# Editing a nanobody against a winged helix domain protein

An arginine, flanked on its strand by a valine and a glutamate, marked this site on a winged helix DNA-binding domain-containing protein from the Terrabacteria group. Every structure here was computed, and every effect reflects a model's rating of the interface rather than a measurement.

Target sequence, possibly a single domain: MTDHGSDSALFTWKDFSRFVQVAPVARGWLVLWGHYREMGRVRELRGNRTYADLTGVRRRVADSVFELTRDQALVTEALVRFDHTPFPTLSRDPQPTSL

Starting nanobody: QVQLVESGGGLVQAGGSLRLSCAASGRTSGIAAMGWFRQAPGKEREFVAVVDWSSGSTDYAHSVKGRFTISRDNAKNTVYLQMNSLKPEDTAVYYCAVGEIIVGELFFLYWGQGTQVTVSS

Structure prediction before any mutation:
Amino acid sequence: MTDHGSDSALFTWKDFSRFVQVAPVARGWLVLWGHYREMGRVRELRGNRTYADLTGVRRRVADSVFELTRDQALVTEALVRFDHTPFPTLSRDPQPTSL
Amino acid sequence: QVQLVESGGGLVQAGGSLRLSCAASGRTSGIAAMGWFRQAPGKEREFVAVVDWSSGSTDYAHSVKGRFTISRDNAKNTVYLQMNSLKPEDTAVYYCAVGEIIVGELFFLYWGQGTQVTVSS
């Protein structure tokens, strides 16, 4: 069972007030995106979504950065940082024989 | 999943006062905080005030501290913003927001439609 405690983000991309975060949850990965307000003290959430694996997470990170910035160069930069992030192996699915 | 209805906006002269109200309905059991944000034309939405739903602890943007007071009525799932000593710079659409704790951090994720506040000089 994955701890669902605070300060769980394993990846945070930030550009000015914009953020995209990735955190582990019990059955995969939670992606959160939005804006920091008031010098980072307040978080405005534009969206969040859970994914079973990092392929979906990577696509969501790209889409979220584009939605927040409309800037493909920033998407590329975020994905380079994502690809260099050492994500841990999550807890096992009870049915590990999926094809 | 949470619906928010703001009221109390309008036109007021500089130095005047307005009181905004916002009632939350729907799935309100997860409310951790309620707050107010505002957006002036051509600007990004900015934080105004927040009240922690369980403790009643409050915080304010520096630009409104001392002039605005946020308060709550937990029984009615309603938050209020008393705005005093209004300035033309306070002119904006004011949005009520609900925050929830997600992975140990507070995020504001439900929003009202906004109510216009116009402060004339």
């Amino acid at each position: 069972m994955t701890d669902h405690g605070s300060d769980s983000a394993l990846f945070t991309w930030k550009d000015f007030s914009r953020f995209v975060q990735v955190a582990p949850v019990a059955r995969g990965w939670l992606v959160l995106w939005g804006h920091y307000r008031e010098m980072g003290r307040v978080r405005e959430l534009r969206g969040n979504r859970t994914y079973a694996d990092l392929t979906g997470v990577r696509r969501r990170v790209a889409d979220s950065v584009f939605e927040l910035t409309r800037d493909q160069a920033l998407v590329t930069e975020a994905l380079v940082r994502f690809d260099h992030t050492p994500f841990p192996t999550l807890s096992r699915d009870p049915q590990p024989t999926s094809l | 999943q949470v619906q928010l209805v703001e009221s109390g906006g309008g036109l007021v002269q500089a130095g005047g006062s307005l009181r905004l109200s916002c009632a939350a309905s729907g799935r309100t059991s997860g409310i951790a905080a309620m707050g107010w944000f505002r957006q002036a034309p051509g600007k990004e939405r900015e934080f105004v005030a927040v009240v922690d739903w369980s403790s009643g602890s409050t915080d304010y943007a520096h630009s409104v501290k001392g002039r605005f007071t946020i308060s709550r009525d937990n029984a009615k799932n309603t938050v209020y913003l008393q705005m005093n000593s209004l300035k033309p710079e306070d002119t904006a659409v004011y949005y009520c927001a609900v925050g929830e704790i997600i992975v140990g951090e507070l995020f504001f994720l439900y929003w009202g439609q906004g109510t216009q506040v116009t402060v004339s000089s």

Numbering runs sequentially along each chain, not by an antibody scheme. The binder's CDR3 loop initially lay against target Phe19, Ala23, Leu32 and the Val42 to Leu45 strand. Each mutant was built on, and compared with, the best design so far, called the working design.

## Alanine in place of Gly99, isoleucine in place of Val103, glutamine in place of Glu105

With these three CDR3 edits, the binder was predicted to bind more avidly than the starting design. Position 99 had no steady contact before or after. Ile103 kept valine's contact with target Ala23 and added Asp7 and Leu32. Gln105 traded a salt bridge to target Arg43 for hydrogen bonds to Arg43 and Asp3, and packed against Asp7. No single edit could be credited, and all three entered the working design.

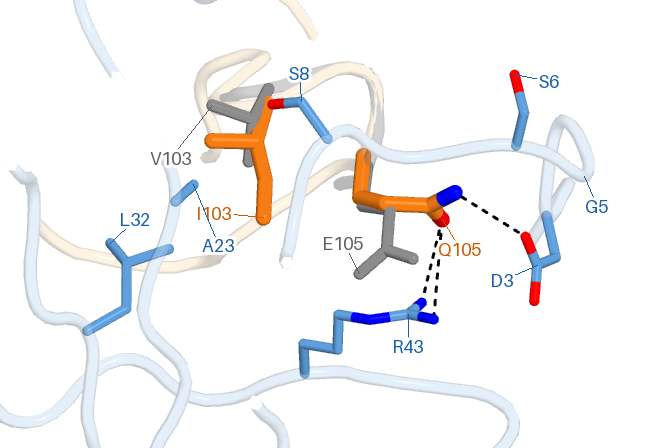
Isoleucine in place of Val103 and glutamine in place of Glu105 near target Ala23, Leu32 and Arg43, with old side chains gray, new ones orange and target residues blue. Throughout, dashed lines are the polar contacts of just the one model drawn; the text follows the consensus of the predictions, so the two can differ.

## Asparagine in place of Gly104

For predicted binding, asparagine here was inconsequential. Glycine had only grazed target Ser6, and asparagine grazed His4 and Ser6, apparently too lightly to matter. Gly104 stayed.

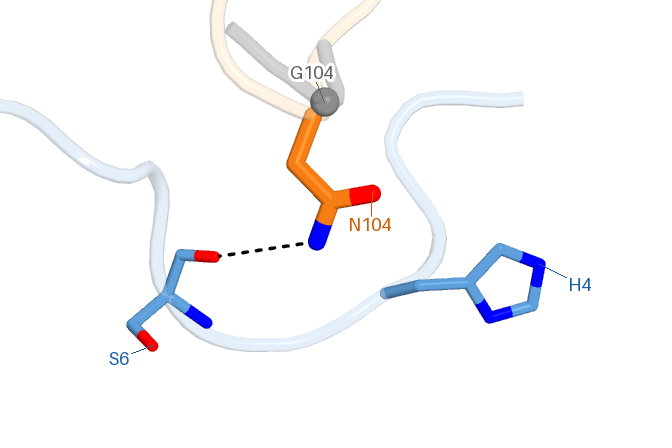
Asparagine in place of Gly104, with target His4 and Ser6.

## Aspartate in place of Gln105

The aspartate mutant underperformed the working design in modelled binding. It formed a salt bridge with target Arg43 but lost glutamine's hydrogen bond to Asp3, and neither it nor binder Ile103 still touched Asp7. A short, negative side chain probably suited the target's acidic N-terminal stretch poorly. Gln105 stayed.

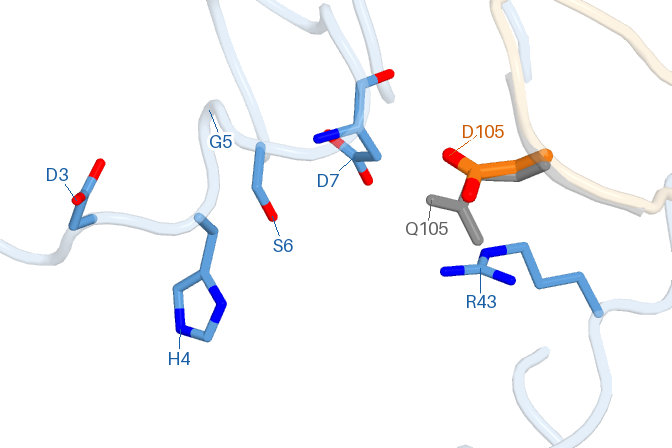
Aspartate in place of Gln105, with target Asp3, Asp7 and Arg43.

## Leucine in place of Ile103, serine in place of Gly104, tryptophan in place of Phe107

Predicted binding deteriorated sharply after these edits. Leu103 kept target Ala23 but exchanged Asp7 and Leu32 for Leu30, while Ser104 merely brushed Gly5. Trp107 retained phenylalanine's partners, target Phe19, Leu32, Arg43 and Leu45. The loss could not be assigned to one edit, and none was kept.

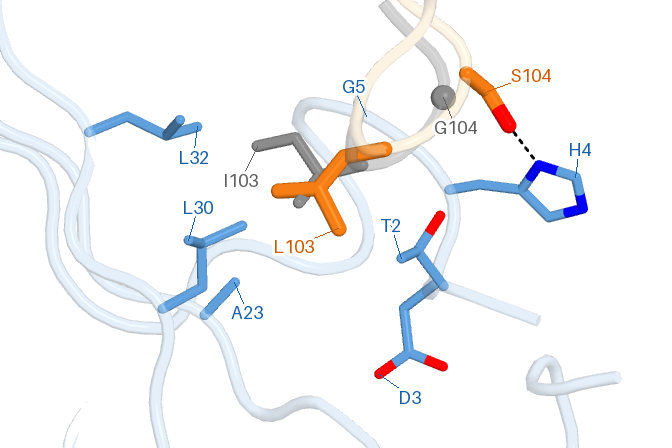
Leucine in place of Ile103 and serine in place of Gly104, with target Gly5, Ala23, Leu30 and Leu32.

## Glutamate in place of Phe107

The model's guess was that glutamate greatly weakened binding. Phenylalanine had nestled among target Phe19, Leu32, Arg43 and Leu45, whereas the mutant could not be placed reliably. Replacing a ring with a charge in this largely hydrophobic pocket likely removed an anchor. Phe107 stayed.

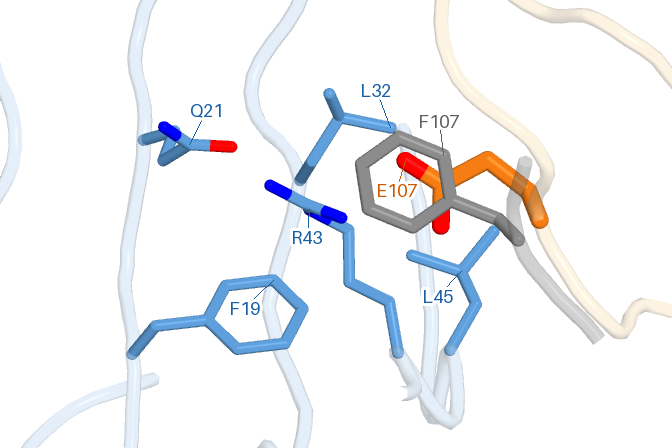
Glutamate in place of Phe107, laid onto the earlier design's pose, with target Phe19, Leu32, Arg43 and Leu45.

## Lysine in place of Ile102

With lysine at this CDR3 position, the binder was expected to bind far less avidly. Isoleucine had rested on target Leu32, and lysine reached Leu45 and Asn48 as well. That wider reach may have come at the cost of putting a charge beside leucines. Ile102 stayed.

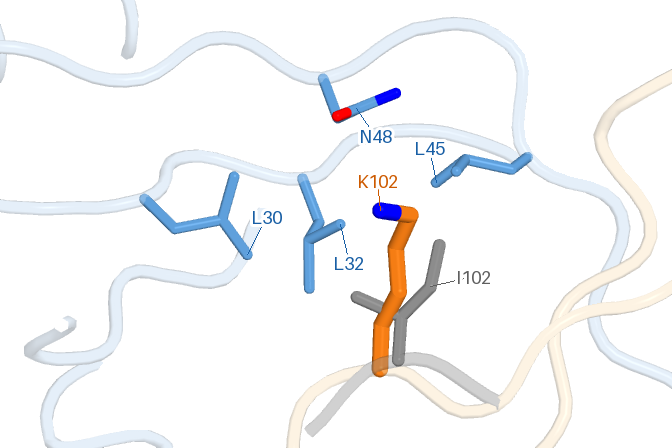
Lysine in place of Ile102, with target Leu32, Leu45 and Asn48.

## Valine in place of Ile103

Returning to valine made no real difference to computed binding. It kept only target Ala23, losing Asp7 and Leu32, while binder Gln105 and Leu106 gained hydrogen bonds to target Gln21 and Arg43, respectively. Isoleucine was retained, though it probably did not explain the first mutant's gain by itself.

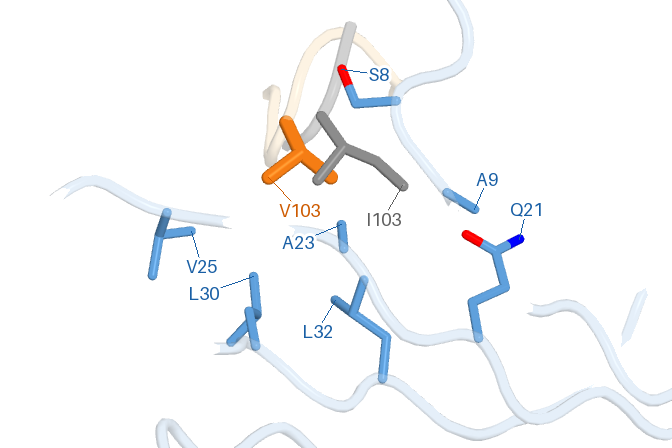
Valine in place of Ile103, with target Gln21, Ala23 and Leu32.

## Isoleucine in place of Leu106

This mutant's predicted binding paralleled that of the working design. Both side chains only skimmed target Arg43, so their branching presumably mattered little. Leu106 stayed.

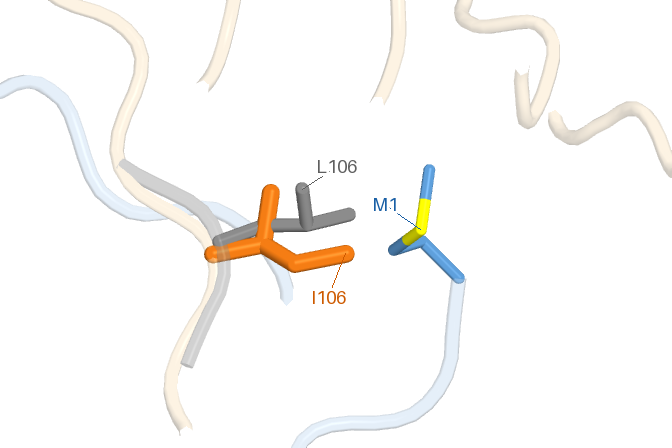
Isoleucine in place of Leu106, with target Met1.

## Alanine in place of Leu109

Modelled binding remained comparable with alanine at this CDR3 position. It still touched target Leu45, suggesting that leucine's extra bulk was dispensable. The edit was not adopted.

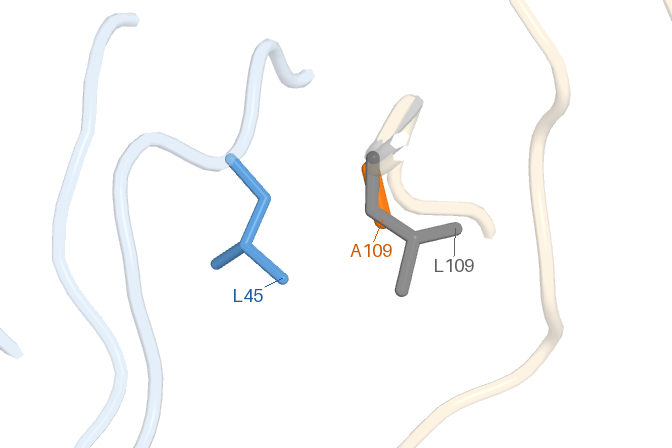
Alanine in place of Leu109, with target Leu45.

## Tryptophan in place of Phe108

The prediction was that tryptophan left binding essentially unchanged. Like phenylalanine, it lay against target Val42 and paired its backbone with Arg43 and Leu45, which may explain the tolerance. Salt bridges from binder Glu44 and Asp59 to target Arg37 and Arg41 disappeared without an evident net cost. Phe108 stayed.

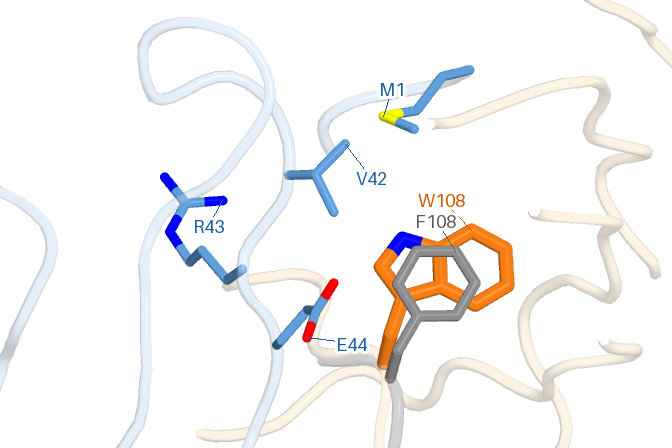
Tryptophan in place of Phe108, with target Val42, Arg43 and Glu44.

## Leucine in place of Ile103

With leucine as its sole edit, the binder was predicted to bind less avidly. The side chain left target Asp7, Ala23 and Leu32 for Leu30. Since valine had been tolerated, branching at the beta carbon seemed more important than size. Ile103 stayed.

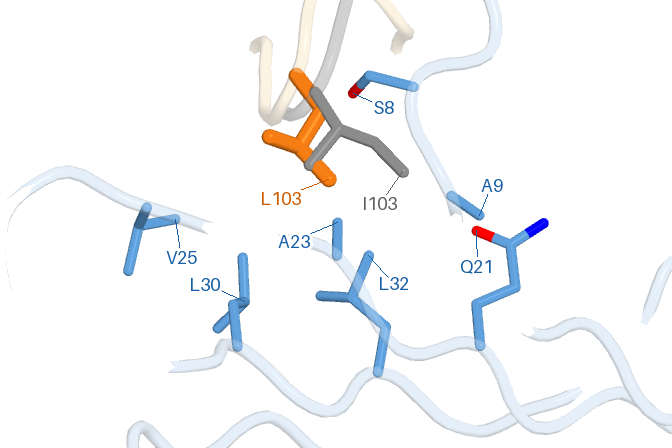
Leucine in place of Ile103, with target Ala23, Leu30 and Leu32.

## Tyrosine in place of Phe107

For computed binding, tyrosine was beneficial. It preserved the packing against target Phe19, Leu32, Arg43 and Leu45 and added hydrogen bonds to Gln21 and Arg43, although binder Gln105 lost its own bond to Arg43. The hydroxyl plausibly satisfied the pocket's polar rim while the ring filled its hydrophobic part. Tyr107 joined the working design.

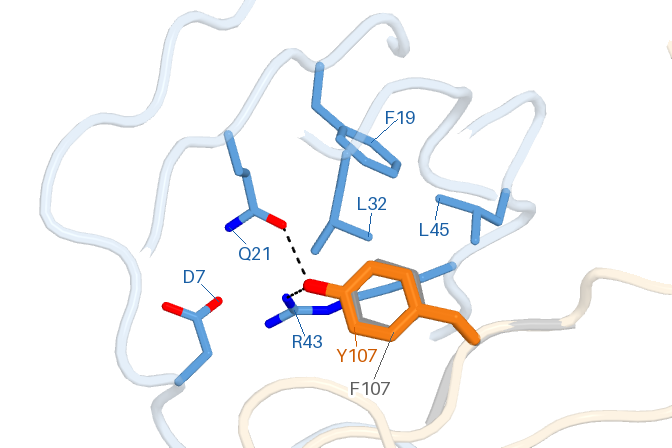
Tyrosine in place of Phe107, with target Phe19, Gln21, Leu32, Arg43 and Leu45.

## Tyrosine in place of Val50

This CDR2 mutant outperformed the working design in predicted binding. Valine had touched target Met1, whereas tyrosine only grazed Val42, and binder Asp52 also lost Met1. These contacts did not explain the gain. Tyr50 was carried forward.

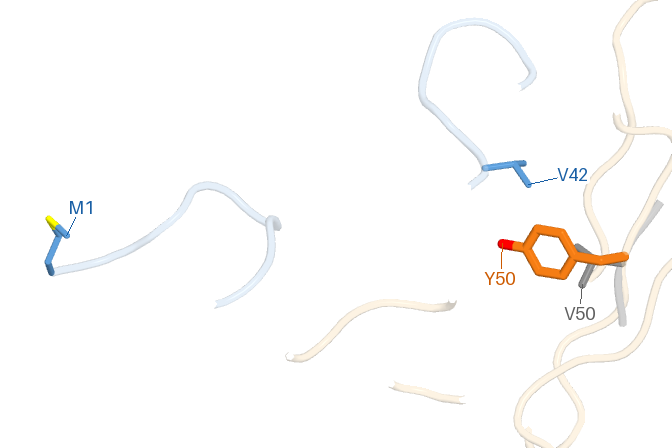
Tyrosine in place of Val50, with target Met1 and Val42.

## Isoleucine in place of Tyr107

Expected binding fell steeply with isoleucine. Tyrosine had filled the pocket and hydrogen-bonded to target Gln21 and Arg43, but this mutant yielded no dependable pose. Hydrophobicity alone seemed insufficient without a flat ring. Tyr107 stayed.

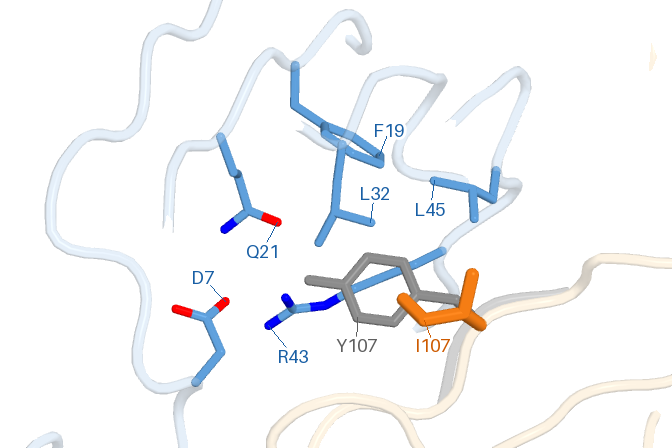
Isoleucine in place of Tyr107, laid onto the earlier design's pose, with target Phe19, Gln21, Leu32 and Arg43.

## Phenylalanine in place of Ile103

By the model's estimate, phenylalanine weakened binding severely. In the working design, Ile103 by now also touched target Ala9 and paired its backbone with Ser8. Phenylalanine kept Ala23 and Leu32 but lost that pairing, along with Asp7 and Ala9, and binder Gln105 lost target Ser6 and Asp7. The ring probably displaced the target's N-terminal loop. Ile103 stayed.

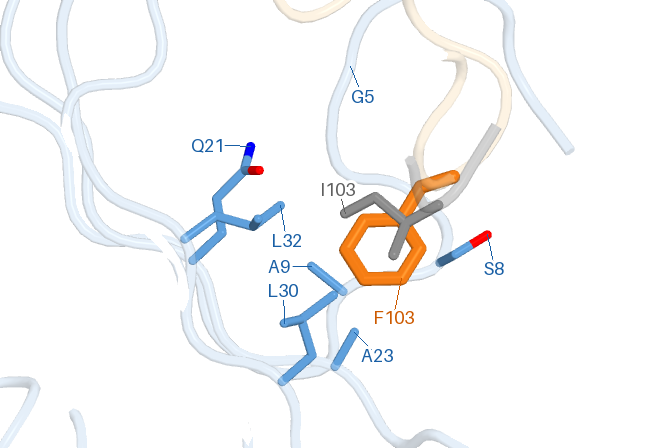
Phenylalanine in place of Ile103, with target Ser8, Ala9, Ala23 and Leu32.

## Valine in place of Gly104

With valine here, the binder was expected to bind less avidly. It scarcely met target Ser8, and neighboring binder Ile103 lost target Asp7, Ala9 and the Ser8 backbone pairing. Valine may have resisted a turn geometry open to glycine and asparagine. Gly104 stayed.

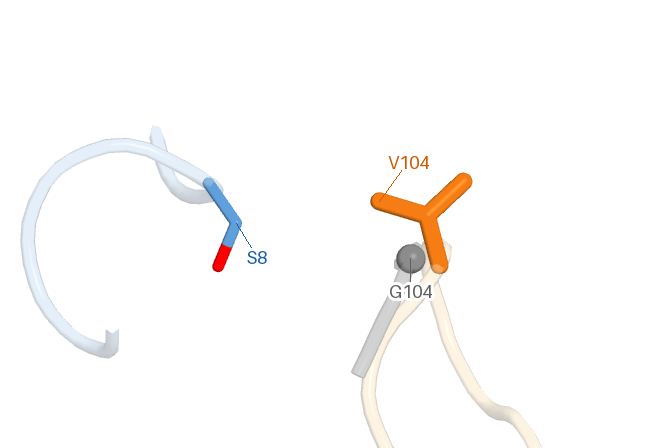
Valine in place of Gly104, with target Ser8.

## Isoleucine in place of Leu106, alongside Tyr50 and Tyr107

For modelled binding, this repeated edit was again inconsequential. Contact with target Arg43 was marginal for both side chains, and Leu106 stayed.

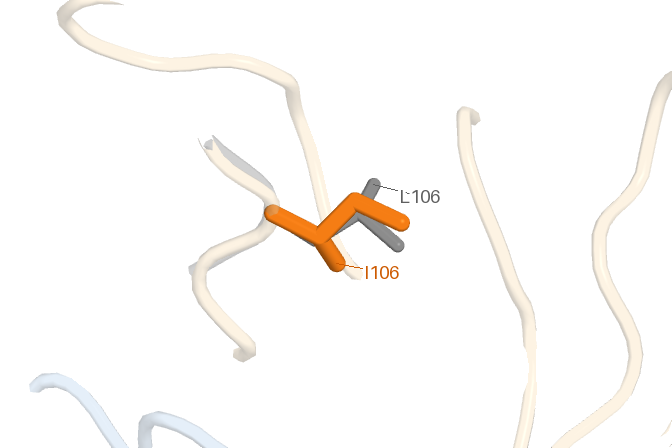
Isoleucine in place of Leu106, with no target residue near enough to be drawn.

## Leucine in place of Ile103, leucine in place of Gln105, aspartate in place of Tyr107

This mutant's predicted binding fell far below that of the working design. Leu103 lost the backbone pairing with target Ser8, and Leu105 lost glutamine's hydrogen bond to the Ser6 backbone. Asp107 formed a salt bridge with target Arg43 but gave up Phe19, Gln21 and Leu32. Earlier mutants cast suspicion on positions 103 and 107, but the effects could not be separated. None was kept.

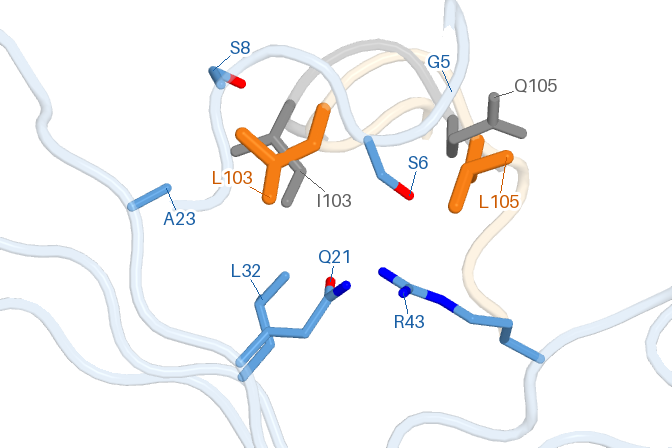
Leucine in place of both Ile103 and Gln105, with target Ser6, Ser8, Ala23, Leu32 and Arg43.

## The resulting design

The best design overall carried Tyr50, Ala99, Ile103, Gln105 and Tyr107. It was predicted to bind far better than the starting nanobody, with a confidently modelled interface.

Final sequence: QVQLVESGGGLVQAGGSLRLSCAASGRTSGIAAMGWFRQAPGKEREFVAYVDWSSGSTDYAHSVKGRFTISRDNAKNTVYLQMNSLKPEDTAVYYCAVAEIIIGQLYFLYWGQGTQVTVSS

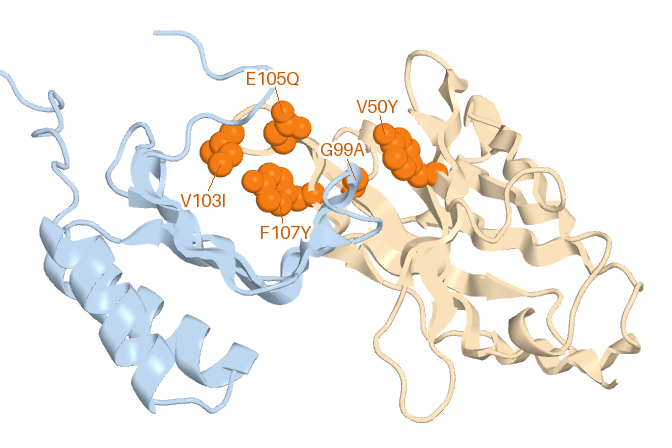
The final complex, with the target pale blue, the binder pale orange and side chains that differ from the start as orange spheres.

## What this target wants from a binder

The predictions favored an aromatic anchor at binder position 107, preferably tyrosine, packed among target Phe19, Leu32 and Leu45 and hydrogen-bonded to Gln21 and Arg43. Around it they favored hydrophobic isoleucine at 102, beta-branched isoleucine or valine at 103, glycine or asparagine at 104, and neutral, polar glutamine at 105. Tyrosine at 50 also helped, for unclear reasons.

Binder position 108 paired its backbone with the target's Arg43 strand using either aromatic tested, and positions 106 and 109 tolerated the edits tried. Framework contacts with target Arg37, Glu38, Arg41, Val42 and Glu44 completed the interface but were never edited directly.

The predictions argued against lysine at 102, leucine or phenylalanine at 103, valine at 104, aspartate at 105, and removing the ring at 107. In particular, they did not reward trading packing and hydrogen bonds for a salt bridge to target Arg43.